# Design review: a minibinder against a Paenibacillus HK97 gp10 family phage protein

The starting design was a helical minibinder of 74 residues, set against an HK97 gp10 family phage protein from Paenibacillus. All structures and binding outcomes here came from computation, not experiment.

Target sequence: MDRSLLFRHIHLYCDVKRNEATLVPNGWHEKLGVVLIDIVESIPLPFLKEELFRAVIRTLNNCFAKEPPAYPAKDDNPLVGKLGGKNWSAATRGKKLIVINWTKDEGYVVYPTKRGHGGGYHHLTDKGVYIGKELQAEALLNAVQDSLNLSLR

Starting design: MMSDEEVKKLFREMRLNIVSFDVAQMYRLLTDPESSEKFERAFETGDTSELDEEELEVYYELVEVAEEVKRRRQ

A model of the two together, with the target as the first chain:
Amino acid sequence: MDRSLLFRHIHLYCDVKRNEATLVPNGWHEKLGVVLIDIVESIPLPFLKEELFRAVIRTLNNCFAKEPPAYPAKDDNPLVGKLGGKNWSAATRGKKLIVINWTKDEGYVVYPTKRGHGGGYHHLTDKGVYIGKELQAEALLNAVQDSLNLSLR
Amino acid sequence: MMSDEEVKKLFREMRLNIVSFDVAQMYRLLTDPESSEKFERAFETGDTSELDEEELEVYYELVEVAEEVKRRRQ
Repeated sequence: MDRSLLFRHIHLYCDVKRNEATLVPNGWHEKLGVVLIDIVESIPLPFLKEELFRAVIRTLNNCFAKEPPAYPAKDDNPLVGKLGGKNWSAATRGKKLIVINWTKDEGYVVYPTKRGHGGGYHHLTDKGVYIGKELQAEALLNAVQDSLNLSLR
Repeated sequence: MMSDEEVKKLFREMRLNIVSFDVAQMYRLLTDPESSEKFERAFETGDTSELDEEELEVYYELVEVAEEVKRRRQ
């Protein structure tokens, strides 16, 4: 079963204070399911339409492109490697998360999140912005900016 | 203690629909019998004093996910 034909799930971590956003694609772990993989890039804030579009396209194309570690250590987390910190919670502290999903049936959806007490990002799924089956630069920018305004770090 | 299959099912439901978090950390602690017993006691009593830093993060994620699941089923 080729999961890359069924869904793609990427994270966009936005650090407004450092004017930087970090994109991470998903992979698949035999036991853990959907995980982030170590193909990480960053772009500056504020977002420029074409720069955001190309970065999101590259990150979507990298989904499932790398096998995650079978037994991940704490420092195997892609965000820790890129941003530093002792673990994911520390590497993401102070950052907002925007989730960009693609599925064959629904196309692209952008979700804002809010950070919970335990440090995880809870998806505000009732605030999802449906872009459609074709990713378009203007619609993506608007959806990401709206979601960033709704997200809580 | 949760089985591997129960943990996998929980992760699929949580990550795609509800929450993004440190999956490896949560998996390790949910499948560790001592940590699992601590979580059970904390859920029953509200007292988190036995939990170390990593266990505390997982505990709060479990509480918050449980509340979100409950909210969505109403």

The loop after the binder's first helix lay along a target strand, with Ile18 and Ser20 making backbone hydrogen bonds to target His123 and Tyr121. Helices 1 and 2 rested against target Leu32. On helix 4, Glu53 and Glu54 formed salt bridges with target Lys86 and Lys74, while Tyr60, Glu61 and Glu64 met the target stretch from Gly116 to His122.

## S20N/Y27R

Computed binding went down with S20N/Y27R. Binder Ser20 had hydrogen-bonded to target His11 and His123, and binder Tyr27 had covered target Leu32. The variant could not be placed reliably, so the cause remained unclear.

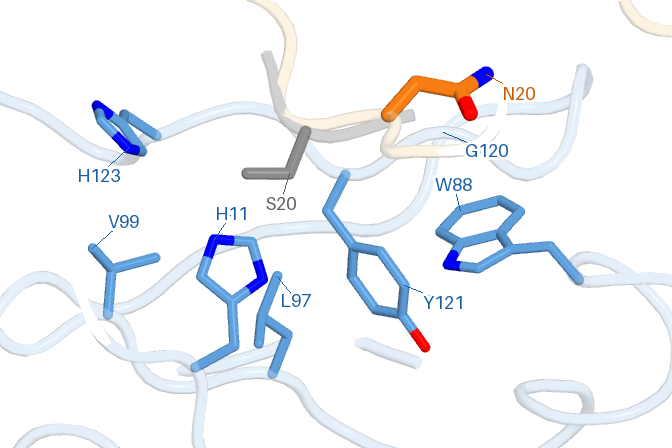
Binder mutation S20N near target His11, Tyr121 and His123, with the old side chain gray, the new one orange and target residues blue. Throughout, dashed lines are the polar contacts of just the one model drawn; the text counts only contacts that most of the models share.

## D4E/R28I

The D4E/R28I variant was far less likely to bind than the start, by the model. Binder Asp4 and Arg28 had only grazed target Lys31 and Lys74, respectively. Such light contacts did not explain the drop, and no dependable structure emerged.

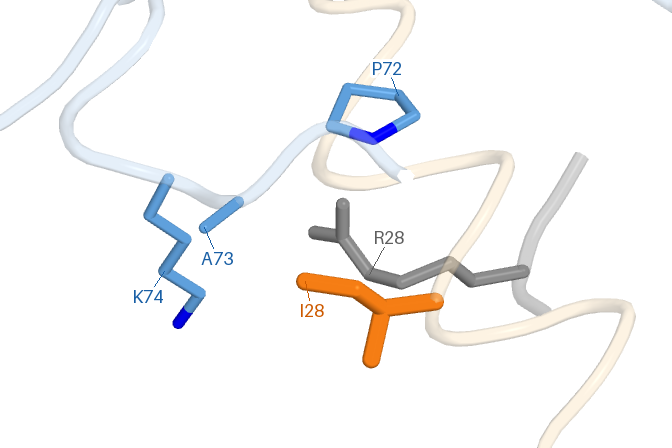
Binder mutation R28I beside target Pro72, Ala73 and Lys74.

## V19Y/S20F

V19Y/S20F lowered computed binding. Binder Val19 had sat against target Gly120 and His122, next to the polar contacts of binder Ser20. Aromatic rings may have crowded the strand pairing, though the new arrangement was uncertain.

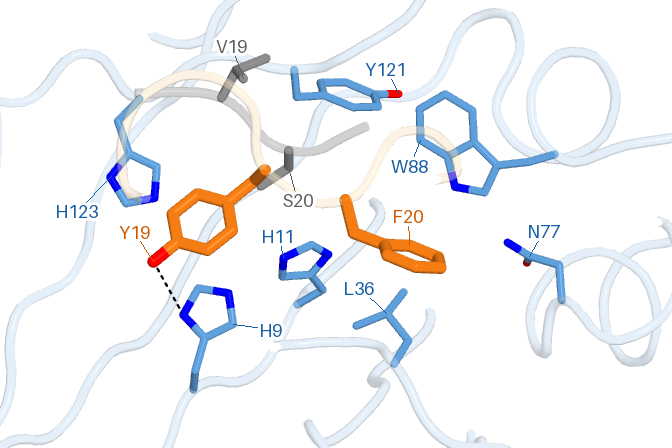
Binder mutations V19Y/S20F with target His11, Trp88, Tyr121 and His123.

## D22V/Y60S

With D22V/Y60S, computed binding fell steeply. Binder Asp22 had leaned on target Trp88, and binder Tyr60 on target His117. Valine could have strained the loop, or serine could have been too short, but no trustworthy pose distinguished these ideas.

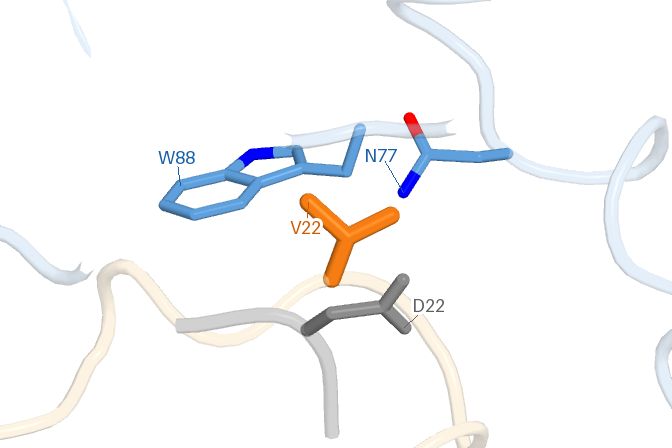
Binder mutation D22V, overlaid on the earlier design's pose, near target Asn77 and Trp88.

## Y27K/E57L

By the model, Y27K/E57L made binding much less likely. It removed the binder ring that met target Leu32 and the carboxylate that hydrogen-bonded to target Ser89. Leucine's side chain cannot make that bond, although the variant's actual contacts were unresolved.

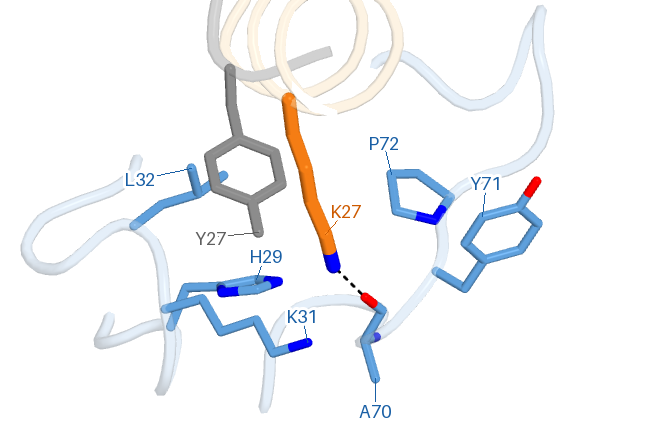
Binder mutation Y27K near target Lys31, Leu32 and Pro72.

## S20E/E64D

Computed binding went up with S20E/E64D. Binder Glu20 kept the serine's hydrogen bonds, added one to target His9 and reached target Leu97 and Val99. A longer, acidic side chain plausibly suited this histidine-lined surface.

Binder Asp64 only brushed target Gly116 and His117, which the glutamate had engaged, and several helix 1 contacts disappeared. Neither mutation was tested alone, and both were carried forward in the best design so far.

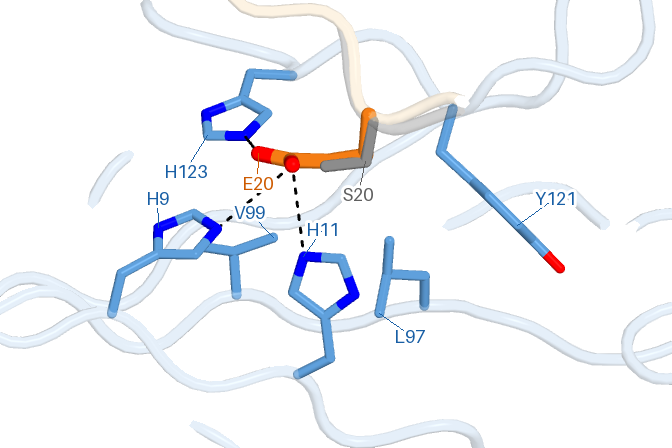
Binder mutation S20E among target His9, His11, Leu97, Val99 and His123.

## I18L/E20R

I18L/E20R was less likely to bind than the best design so far, by the model. Binder Ile18 had lain against target His123, and binder Glu20 had bonded to the histidine cluster. Arginine's size and positive charge may have fitted poorly there, but its placement was uncertain.

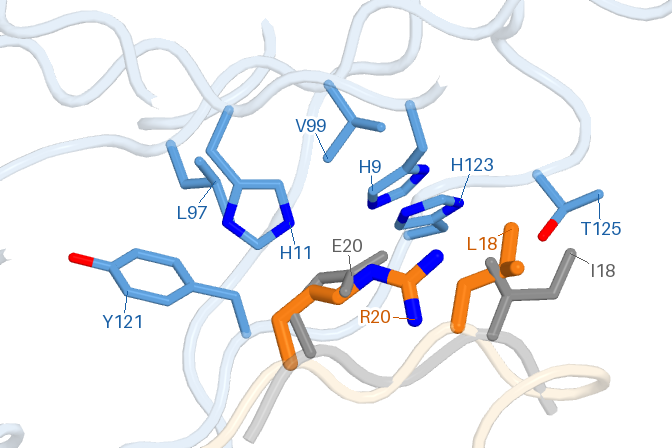
Binder mutations I18L/E20R with target His9, His11, His123 and Thr125.

## F21W/E57I

F21W/E57I sent computed binding far down. Binder Phe21 had skimmed target Trp88, while binder Glu57 had bonded to target Ser89 and met Gly118. Without a reliable complex, added bulk and lost polarity both remained possible causes.

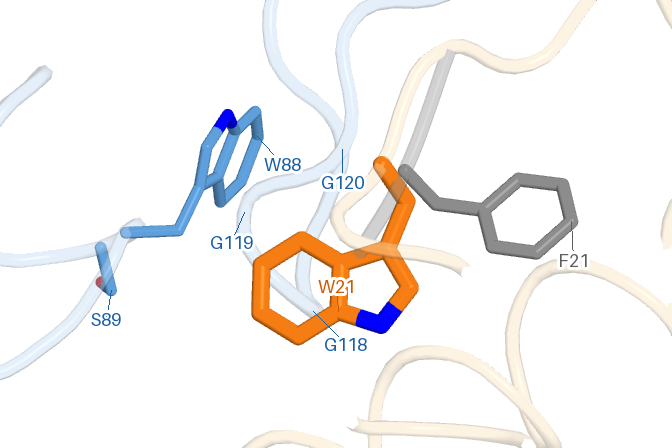
Binder mutation F21W near target Trp88, Ser89 and Gly120.

## A24Y/E61Q

A24Y/E61Q left computed binding about level. Binder Tyr24 kept the alanine's contact with target Pro72 and extended to Leu32, Val35 and Asp76. Binder Gln61 retained a hydrogen bond to the backbone of target Gly118 but lost that to Gly120. Gains and losses may have cancelled, and the pair was not kept.

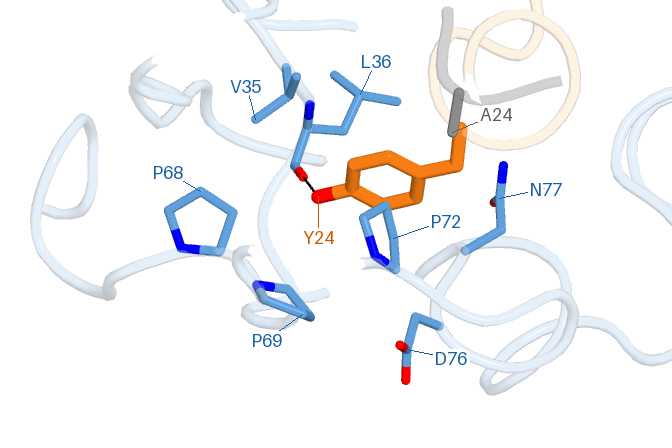
Binder mutation A24Y beside target Val35, Pro72 and Asp76.

## E20S/Y60L

By the model, E20S/Y60L was about as likely to bind as the best design so far. Binder Ser20 bonded to target Tyr13 and Trp88 instead of the histidines, and binder Leu60 touched target Gly118 as well as His117. The backbone bond to target Tyr121 survived, while that to His123 was lost. The variant was set aside, but suggested that glutamate at binder position 20 was not essential.

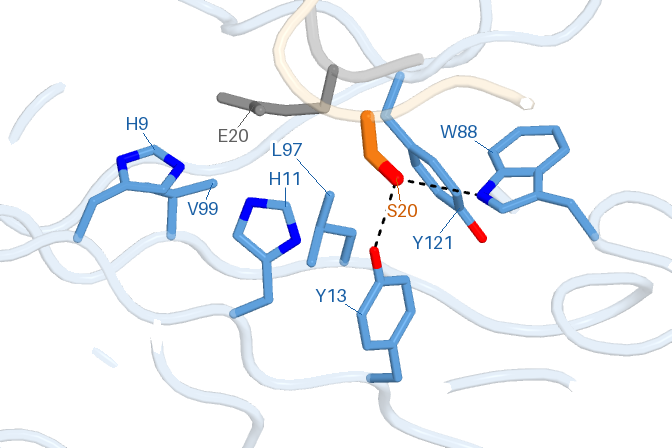
Binder mutation E20S with target His9, His11, Tyr13, Trp88 and Tyr121.

## D22E/Y60W

Computed binding declined with D22E/Y60W. Both mutations enlarged binder side chains that already touched the target, at Trp88 and His117 respectively. Crowding was a possible cause, with no firm structure to confirm it.

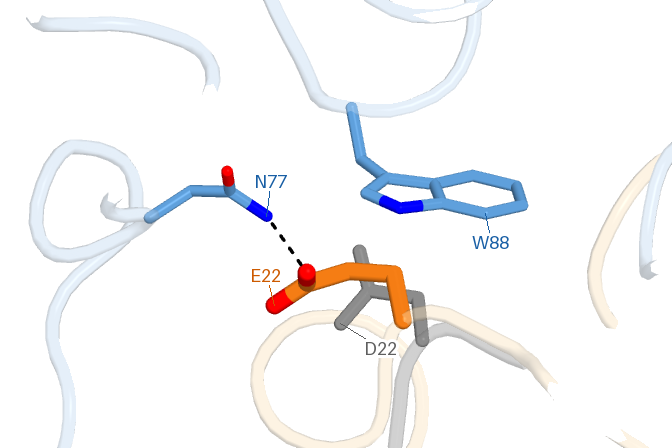
Binder mutation D22E next to target Asn77 and Trp88.

## Y27R/E57L

The model rated Y27R/E57L far less likely to bind. Binder Tyr27 had rested on target Lys31 and Leu32, and binder Glu57 had bonded to target Ser89. The new contacts could not be established, and as with Y27K/E57L, either mutation could have been responsible.

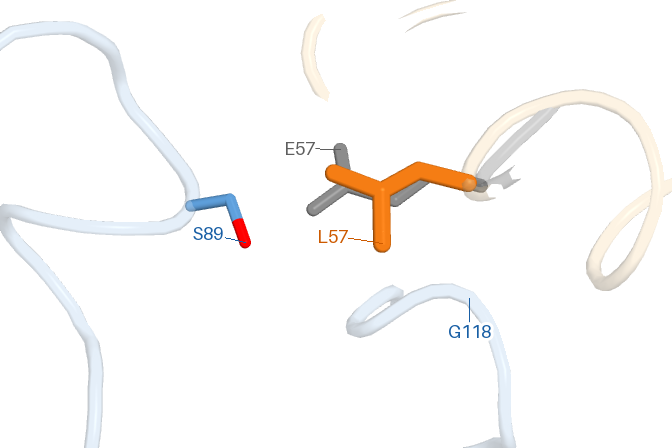
Binder mutation E57L near target Ser89 and Gly118.

## E57D/E68L

E57D/E68L was more likely to bind, by the model. Binder Asp57 preserved the bond to target Ser89 and the contact with Gly118. Binder Leu68 lightly touched target His122, whereas the glutamate had no steady partner. Elsewhere, binder Phe21 settled against target Trp88 and Gly120, and binder Phe11 regained target Leu32. This added packing may explain the gain, and both mutations were kept.

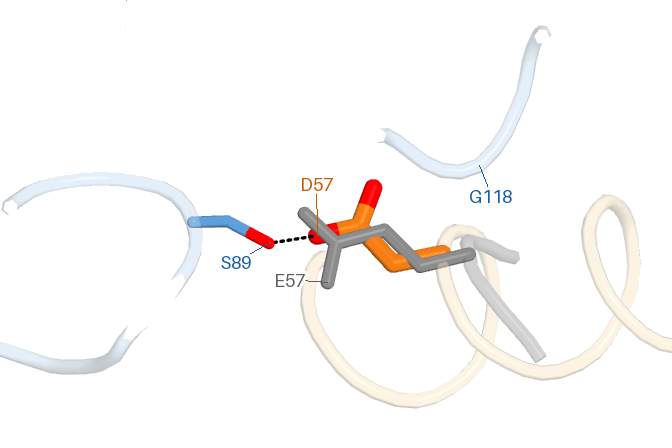
Binder mutation E57D near target Ser89 and Gly118.

## R28Y/E54D

Computed binding dropped sharply with R28Y/E54D. Binder Arg28 had bonded to the backbone of target Pro72, and binder Glu54 to target Lys74 and Asn87. A rigid ring or a shorter acid might have missed these partners, though the modelled pose was too uncertain to tell.

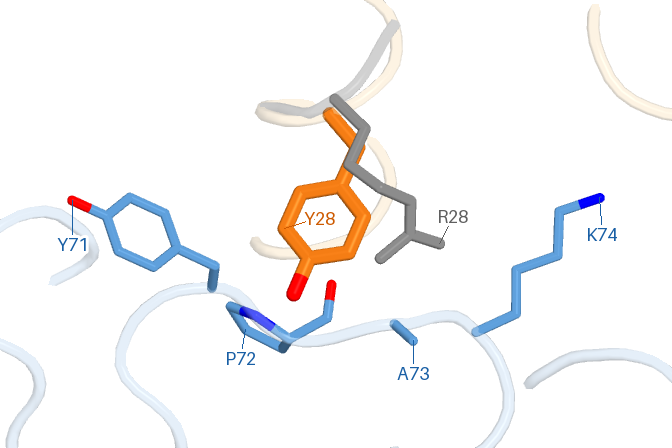
Binder mutation R28Y, overlaid on the earlier design's pose, near target Tyr71, Pro72 and Lys74.

## I18G/Y60K

With I18G/Y60K, computed binding rose sharply. Binder Gly18 gave up the isoleucine's packing against target His123 but held the backbone hydrogen bond. Binder Lys60 reached target Gly118 in addition to His117, and binder Glu61 regained its bond and packing with Gly118. Glycine may have relaxed the loop, or lysine may have let helix 4 seat better. Both joined the best design so far.

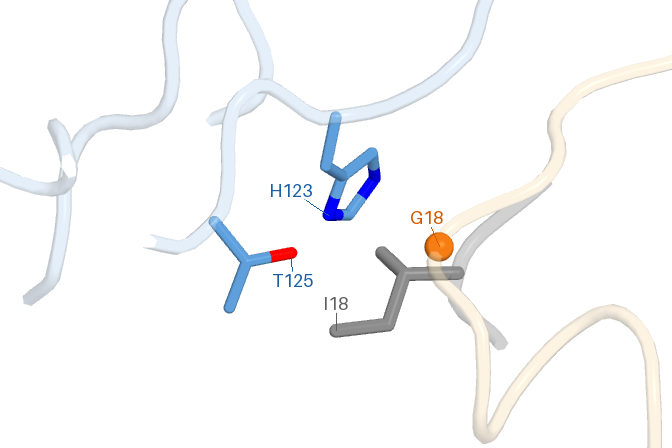
Binder mutation I18G beside target His123 and Thr125.

## K60Y/E61D

K60Y/E61D made little difference to computed binding. Binder Tyr60 retained target His117 but not Gly118, while binder Asp61 bonded to the backbone of target Gly119 and Gly120 and no longer to Gly118 or His122. Lysine therefore seemed dispensable in this pairing, which was not carried forward.

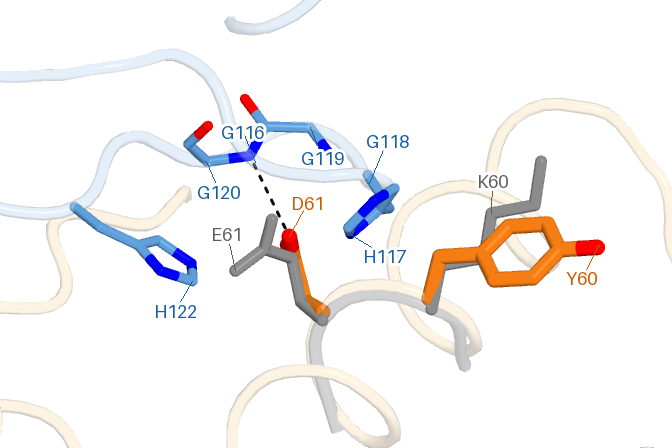
Binder mutations K60Y/E61D along target His117, Gly118, Gly119, Gly120 and His122.

## G18I/K60R

G18I/K60R was much less likely to bind, by the model. Binder Ile18 kept the backbone bond to target His123, and binder Asn17 gained contacts with target Asn101 and His123, but binder Arg60 and Glu61 were no longer against target Gly118. This roughly mirrored I18G/Y60K, again without separating the two positions.

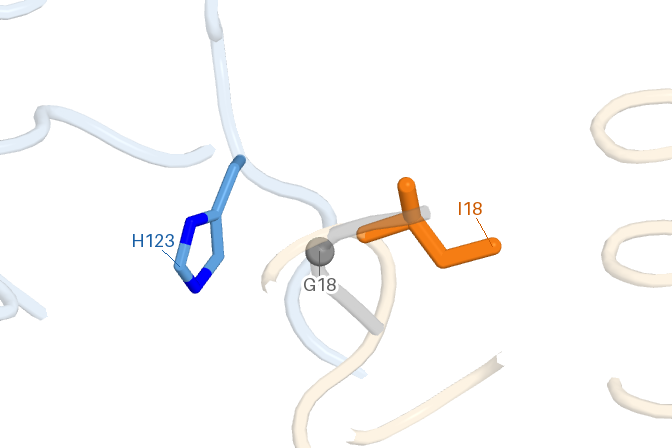
Binder mutation G18I beside target His123.

## The final design: I18G/S20E/E57D/Y60K/E64D/E68L

The best design overall was the one reached with I18G/Y60K. It was far more likely to bind than the start, by the model, and its interface was predicted with confidence.

Final sequence: MMSDEEVKKLFREMRLNGVEFDVAQMYRLLTDPESSEKFERAFETGDTSELDEEELDVYKELVDVAELVKRRRQ

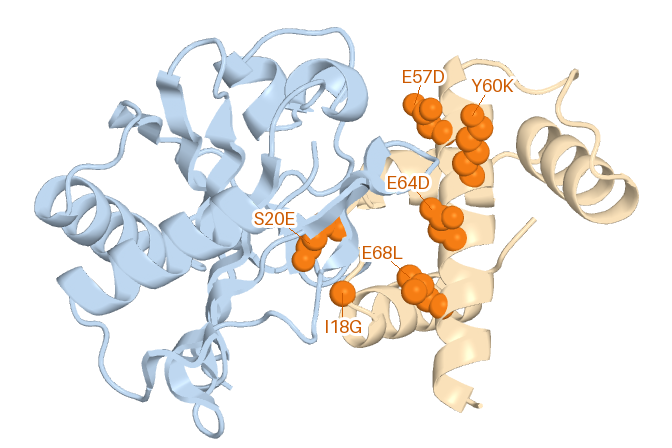
The whole final complex, with the target pale blue, the binder pale orange and side chains that differ from the start as orange spheres.

## What this target wants from a binder

The predictions favored a binder loop paired through its backbone with target Tyr121 and His123. Its best version had glycine at position 18, glutamate at 20 facing the histidines, and Phe21 and Asp22 against target Trp88. Serine at 20 was tolerated, whereas variants with asparagine, phenylalanine or arginine there lost ground.

On helix 4, they favored acidic side chains: Glu53 and Glu54 for target Lys86 and Lys74, aspartate at 57 near Gly118, either acid at 61 for the backbone around Gly120, and aspartate at 64 by His117. Binder position 60 accepted lysine, tyrosine or leucine, while variants with serine, tryptophan or arginine fared worse.

They also argued against hydrophobic residues at binder position 57, basic replacements for Tyr27 over target Leu32, and the substitutions tried at binder positions 21, 22, 28 and 54. Every variant carried paired mutations, so each single-position preference remained an inference.